Side-chain replacements in a minibinder for PhnA

The target is the PhnA protein from Bifidobacterium.

Target sequence: MGECRSCGAEVNRTYVADRLLDRLAKSEKKGTPKQMSDQCAKAGIRLPAATIRTWIHQKRLTPDPHGYVTLRDIVPLLRDRAR

Starting minibinder sequence: SSLRREFLRLVDFFFDNAAEIDRLAERTGSERMLAAMEEIDDIFGDHPSPEGIARSLSRRKMREAARLMVELFRLAGLTREARRALRLERRLAQ

A model of the two together, with the target as the first chain:
Amino acid sequence: MGECRSCGAEVNRTYVADRLLDRLAKSEKKGTPKQMSDQCAKAGIRLPAATIRTWIHQKRLTPDPHGYVTLRDIVPLLRDRAR
Amino acid sequence: SSLRREFLRLVDFFFDNAAEIDRLAERTGSERMLAAMEEIDDIFGDHPSPEGIARSLSRRKMREAARLMVELFRLAGLTREARRALRLERRLAQ
């Protein structure tokens, strides 16, 4: 399930990523893809705005009428990408 | 305009493929691809759609985005799209 320079390092990165994703999933923040990308970065998770825009374009993520998406809706897509 | 229509086409292609291009950049460790992606994201800012981006960006910003797309698409092996982006960049420079 991961590259192993020493098998423990990959497991530790996965555990840290899951904790960060759990924290984001509780957030009620919303905004443009750029704003949500910045929010992920503040939490230590790299997610380019371009990737969020791709998910909207592919209809995997539905913005509200103002063009806003939520971190809560983004987190499942981040989990799928990490697997 | 013709230029804005062609720019819209490039933005649509970028939106369709940006997640896969980003995945390639991470897998290969390509700092140049990652930087280009980030700069394009900054240029697109808070604009909500390819149509909005093509309508609202200044000619100078469209040219800058096209130049970054040339580099990005070349590094991603998307030679046909890189040539399209280069032709547009040159027309925007005039």
């Amino acid at each position: 399930m991961g590259e192993c320079r020493s098998c423990g390092a990959e497991v530790n990165r996965t555990y840290v990523a899951d904790r960060l994703l759990d924290r984001l999933a509780k957030s009620e923040k919303k905004g443009t893809p750029k704003q949500m990308s910045d929010q992920c970065a503040k939490a230590g998770i790299r997610l380019p705005a371009a990737t969020i825009r791709t998910w909207i374009h592919q209809k995997r993520l539905t913005p509200d009428p103002h063009g806003y998406v939520t971190l809560r809706d983004i987190v499942p897509l981040l989990r799928d990408r990490a697997r | 305009s013709s230029l804005r229509r062609e720019f819209l086409r490039l933005v649509d292609f970028f939106f369709d493929n940006a997640a896969e291009i980003d995945r390639l950049a991470e897998r290969t460790g390509s700092e140049r691809m990652l930087a280009a992606m980030e700069e394009i994201d900054d240029i697109f800012g808070d604009h909500p759609s390819p149509e909005g981006i093509a309508r609202s960006l200044s000619r100078r910003k469209m040219r800058e985005a096209a130049r970054l797309m040339v580099e990005l698409f070349r590094l991603a092996g998307l030679t046909r799209e890189a040539r399209r982006a280069l032709r547009l960049e040159r027309r925007l420079a005039q």

All structures and effects on binding described here are computed, not measured, and reflect how a structure prediction model judges the interface.

What happens when D22S puts a serine in place of an aspartate on the binder's first helix?

Prediction: The variant ranks far worse than the starting design, which remains the reference. Binder D22 forms salt bridges with target R46 and R81 and rests against target P48. With serine there, the model cannot place the binder with confidence. A short, neutral side chain is probably a poor substitute for a carboxylate beside these arginines.

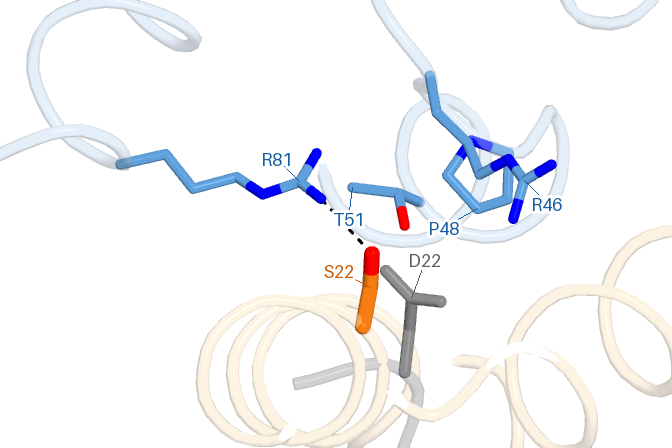
Binder D22S, with the old side chain in gray, the new one in orange, and target R46, P48, T51 and R81 in blue. Each close-up shows one of several predicted models, with close polar atoms joined by dashes; the description keeps to bonds found in a majority of the models.

How does D12L, a leucine earlier in the same helix, compare?

Prediction: It ranks better and becomes the reference. Aspartate and leucine both only graze target H57, and elsewhere binder D41 loses its salt bridge to target R53, so the contacts do not explain the gain. Leucine favors helices more than aspartate does, and it may steady this part of the binder.

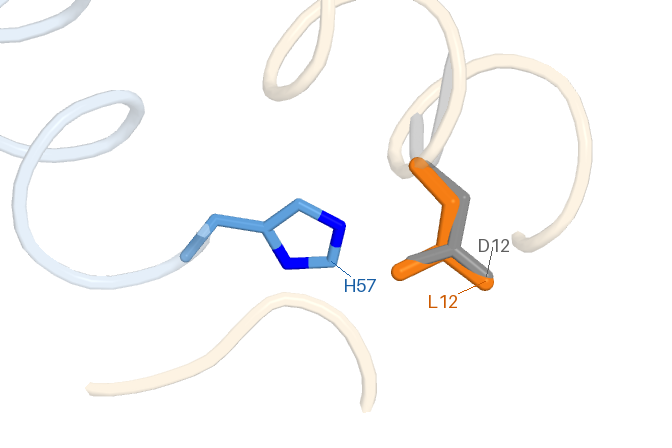
Binder D12L beside target H57.

What does D46S do in the loop after the binder's second helix?

Prediction: This variant ranks far worse. Binder D46 makes a hydrogen bond to target T32, whereas serine only brushes target T32 and K34. Serine can form hydrogen bonds too, but it may be too short to make this one.

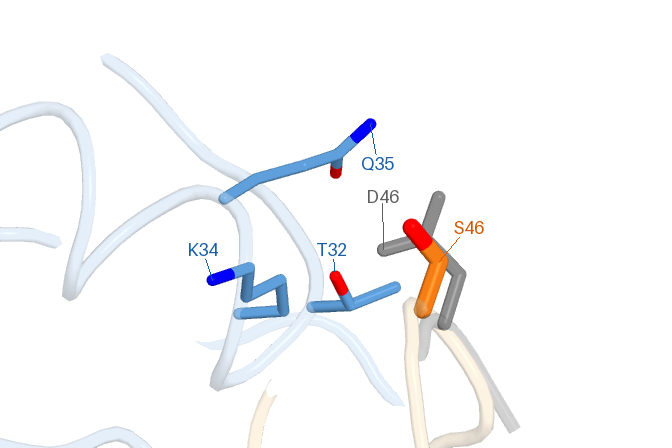
Binder D46S with target T32, K34 and Q35.

What about E26R/A82R, which adds arginines to the binder's first and fifth helices?

Prediction: The pair ranks far worse, and no reliable arrangement of the complex emerges. In the reference, binder E26 forms salt bridges with target R46 and R81, while binder A82 has no lasting contact with the target. Reversing the charge next to those arginines is the likelier cause, though neither replacement is tested alone.

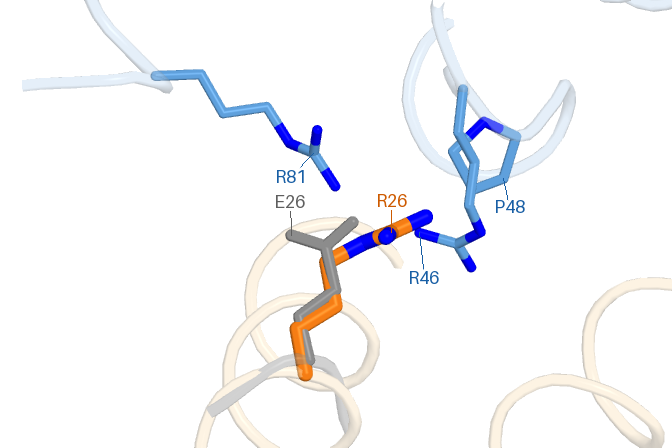
Binder E26R, laid onto the earlier design's pose, with target R46, P48 and R81.

How does the binder respond to G45S/I53R, in its loop and third helix?

Prediction: It ranks far worse, with its position on the target left uncertain. Binder G45 makes a backbone hydrogen bond to target R53, which binder I53 lightly touches. Serine may disturb a loop shape that glycine permits, or the new arginine may repel target R53. This variant cannot separate the two.

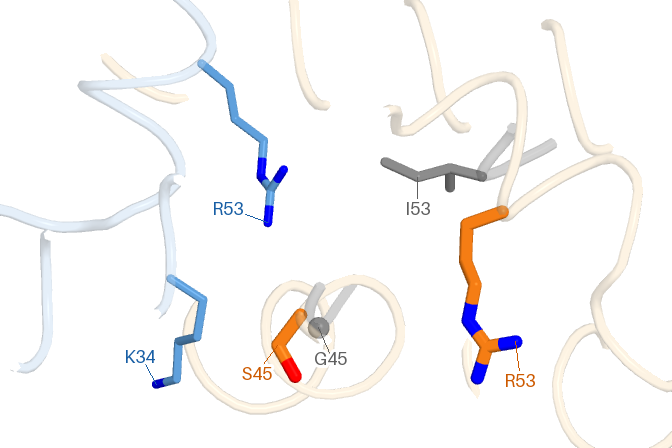
Binder G45S/I53R with target K34 and R53.

What if D46E lengthens the binder's loop aspartate while keeping its charge?

Prediction: The result ranks far worse than the reference. Glutamate lies against target T32 but lacks the hydrogen bond that aspartate makes. Together with D46S, this suggests that the loop depends on aspartate's particular reach and shape, and that negative charge alone is not enough.

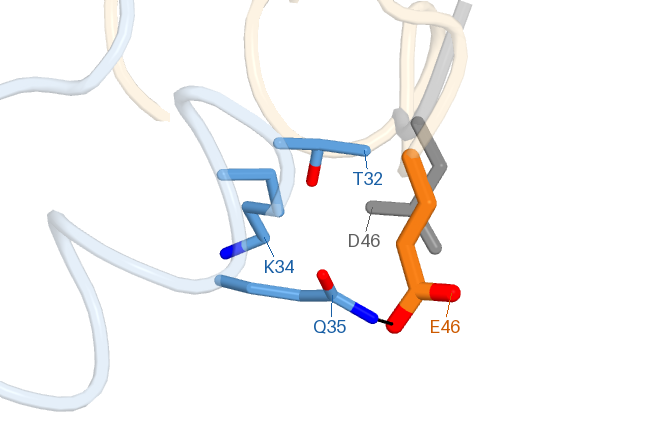
Binder D46E with target T32, K34 and Q35.

How does L34E fare, placing an acid on the binder's second helix?

Prediction: It ranks better, and L34E joins D12L in the reference. Leucine hardly reaches target R46, while glutamate settles against it. Binder M37 also gains contact with target A50 as binder D41 stops packing there. An acid is a natural neighbor for arginine, but these shifts do not show whether the gain comes from the new contact or from removing leucine.

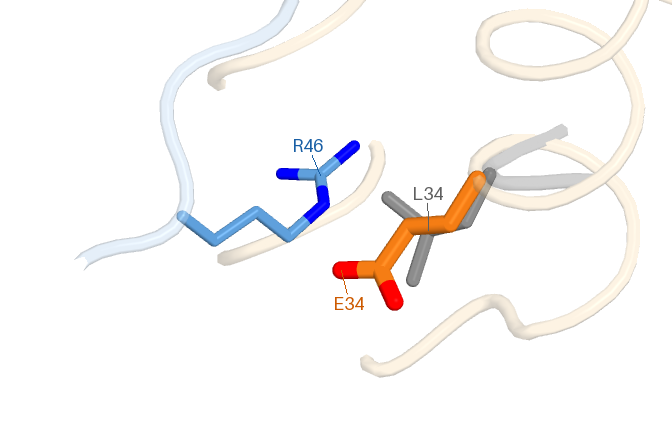
Binder L34E beside target R46.

What happens when L12D returns binder position 12 to aspartate?

Prediction: The variant ranks far worse, so leucine stays. Either residue only skims target H57, and binder A18, A19 and D41 even gain contacts with target T54, T51 and A50, respectively. Again the contacts offer no explanation. Leucine is now preferred in two backgrounds, which would fit an effect on the binder's own helix.

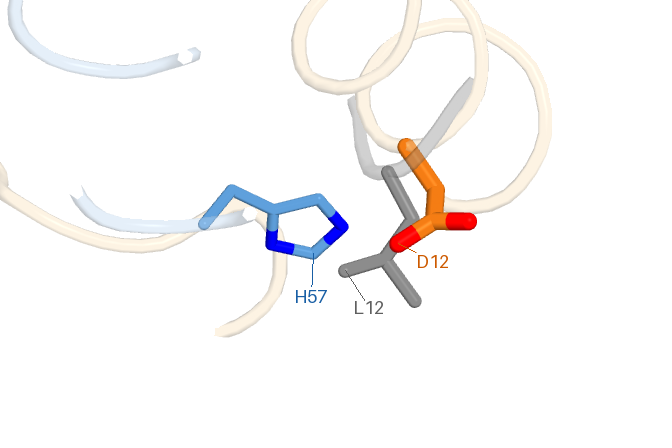
Binder L12D beside target H57.

What comes of I53T/R63A, on the binder's third and fourth helices?

Prediction: The pair ranks better, and both replacements pass into the reference. Threonine gives up isoleucine's faint contact with target R53, and binder position 63 has no consistent target contact before or after. Elsewhere, binder F15 gains packing against target A50, binder A19 meets target T51, and binder A18 adds a backbone hydrogen bond to target T54. Meanwhile, binder F14 leaves target A50, binder F15 leaves target H57, and binder D42 loses its salt bridge to target K34. The interface seems to resettle indirectly, and neither replacement can take the credit alone.

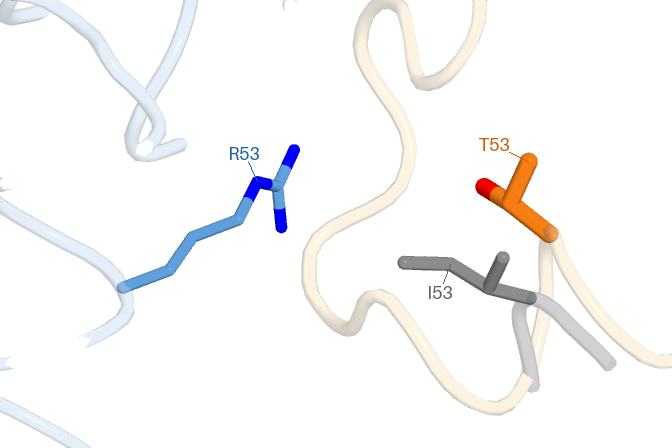
Binder I53T beside target R53.

What does E34D do by shortening the acid at binder position 34?

Prediction: It ranks far worse. In the current reference, binder E34 both lies against target R46 and forms a salt bridge with it, and aspartate keeps only the bridge. Among other shifts, binder E26 loses its bridge to target R46 and binder D41 comes away from target P48, although binder D42 regains its bridge to target K34. The shorter acid may draw target R46 into a position that suits its other partners less well.

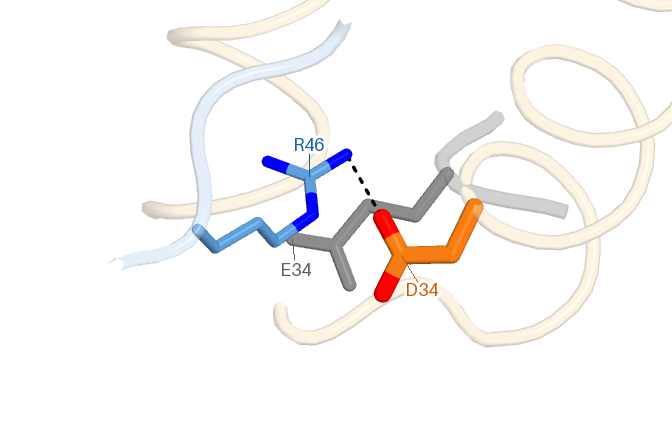
Binder E34D beside target R46.

How does E20I/F44I compare, with isoleucines on the binder's first and second helices?

Prediction: This variant ranks far worse, and the model finds no convincing way to dock it. Binder E20 has no regular target partner and binder F44 only grazes target R53, so direct contacts say little. Either replacement might disturb the binder's own structure.

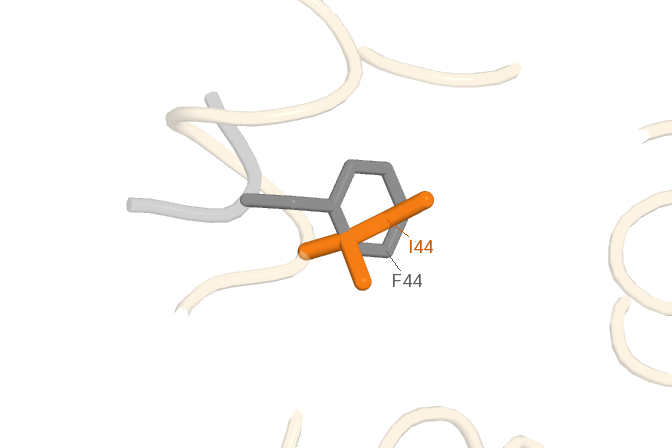
Binder F44I, with no target residue near enough to be drawn.

What if E26W puts a large aromatic ring at binder position 26?

Prediction: The design ranks worse. Glutamate's salt bridges to target R46 and R81 give way to tryptophan packing against target R13, R81 and A82. Binder E34 also loses its bridge to target R46. The new packing apparently does not make up for the lost charge pairing.

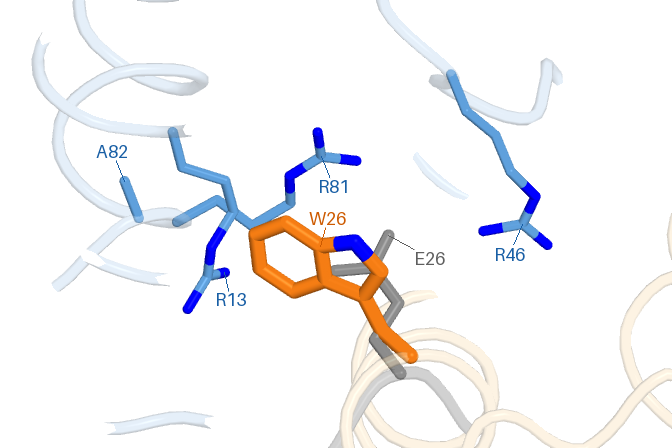
Binder E26W with target R13, R46, R81 and A82.

What is the effect of D41L on the binder's second helix?

Prediction: It ranks far worse and yields no dependable model of the complex. Binder D41 sits against target P48 and A49 and makes hydrogen bonds to the backbone of target A49 and A50. These residues begin a helix, where exposed backbone NH groups welcome a carboxylate. Leucine cannot accept such bonds, which probably accounts for the drop.

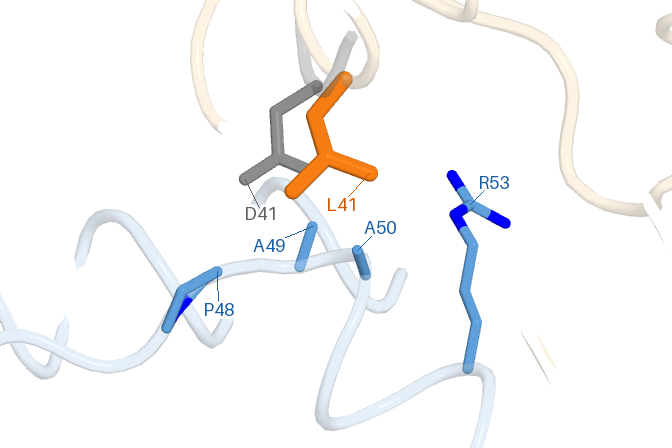
Binder D41L, laid onto the earlier design's pose, with target P48, A49, A50 and R53.

What happens when A18G removes a methyl group from the binder's first helix?

Prediction: The variant ranks far worse. Glycine keeps the backbone hydrogen bond to target T54 but loses alanine's contact with target A50. Binder M37 also leaves target A50, and binder P48 leaves target T32, though other contacts appear elsewhere. The methyl group likely fills a small space at the interface, and glycine may loosen the helix as well.

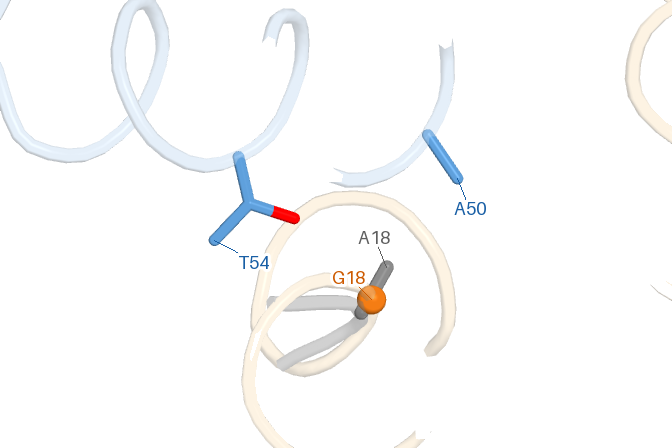
Binder A18G with target A50 and T54.

How does E34T fare, with a small neutral side chain at binder position 34?

Prediction: It ranks about the same, and the reference keeps glutamate. Threonine makes only glancing contact with target R46, without glutamate's packing or salt bridge. That bridge therefore seems dispensable: threonine holds level without it, while aspartate keeps it and falls far behind.

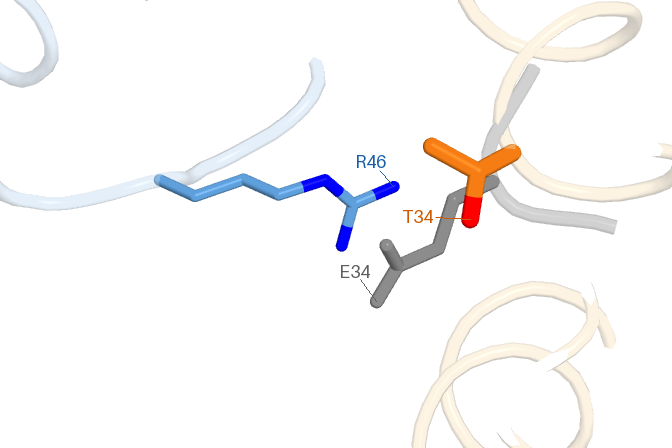
Binder E34T beside target R46.

What does E34R do by putting a positive charge at the same position?

Prediction: It ranks far worse, leaving the reference unchanged. Where glutamate pairs with target R46, arginine gives no trustworthy placement of the binder. Repulsion between the two long, positive side chains is a plausible reason.

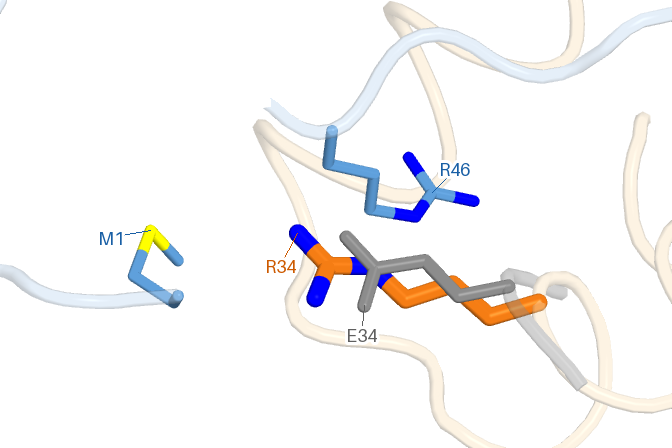
Binder E34R with target M1 and R46.

The best design in the series is D12L/L34E/I53T/R63A. It ranks far better than the start, and its interface is predicted with confidence.

Final sequence: SSLRREFLRLVLFFFDNAAEIDRLAERTGSERMEAAMEEIDDIFGDHPSPEGTARSLSRRKMAEAARLMVELFRLAGLTREARRALRLERRLAQ

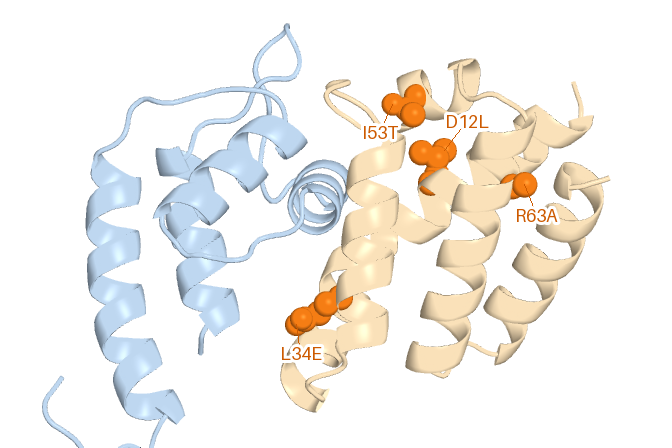
The whole final complex, with the target in pale blue, the binder in pale orange, and the side chains of D12L/L34E/I53T/R63A as orange spheres.

Against this target, the predictions favor a binder that meets target R46 and R81 with acids, here binder D22 and E26. At nearby binder position 34, glutamate and threonine serve about equally. Around target A49 and A50, they favor binder D41 to accept backbone hydrogen bonds and binder A18 to supply a small nonpolar contact. Binder F15, A19 and M37 also pack in this region, and binder D16 makes a hydrogen bond to target H57, though no variant tests these positions.

In the binder's loop, the predictions prefer aspartate at position 46, beside target T32. Binder G45, whose backbone meets target R53, also looks worth keeping, although it is replaced only as part of a pair. Away from the main contacts, they favor leucine at binder position 12 and the combination of binder T53 and A63.

The binder changes to avoid, by these predictions, are removing the acids at positions 22, 26 or 41, placing arginine near target R46, and trimming position 18 to glycine. Even exchanging aspartate and glutamate is costly at binder positions 34 and 46, where the length of a side chain appears to matter as well as its charge.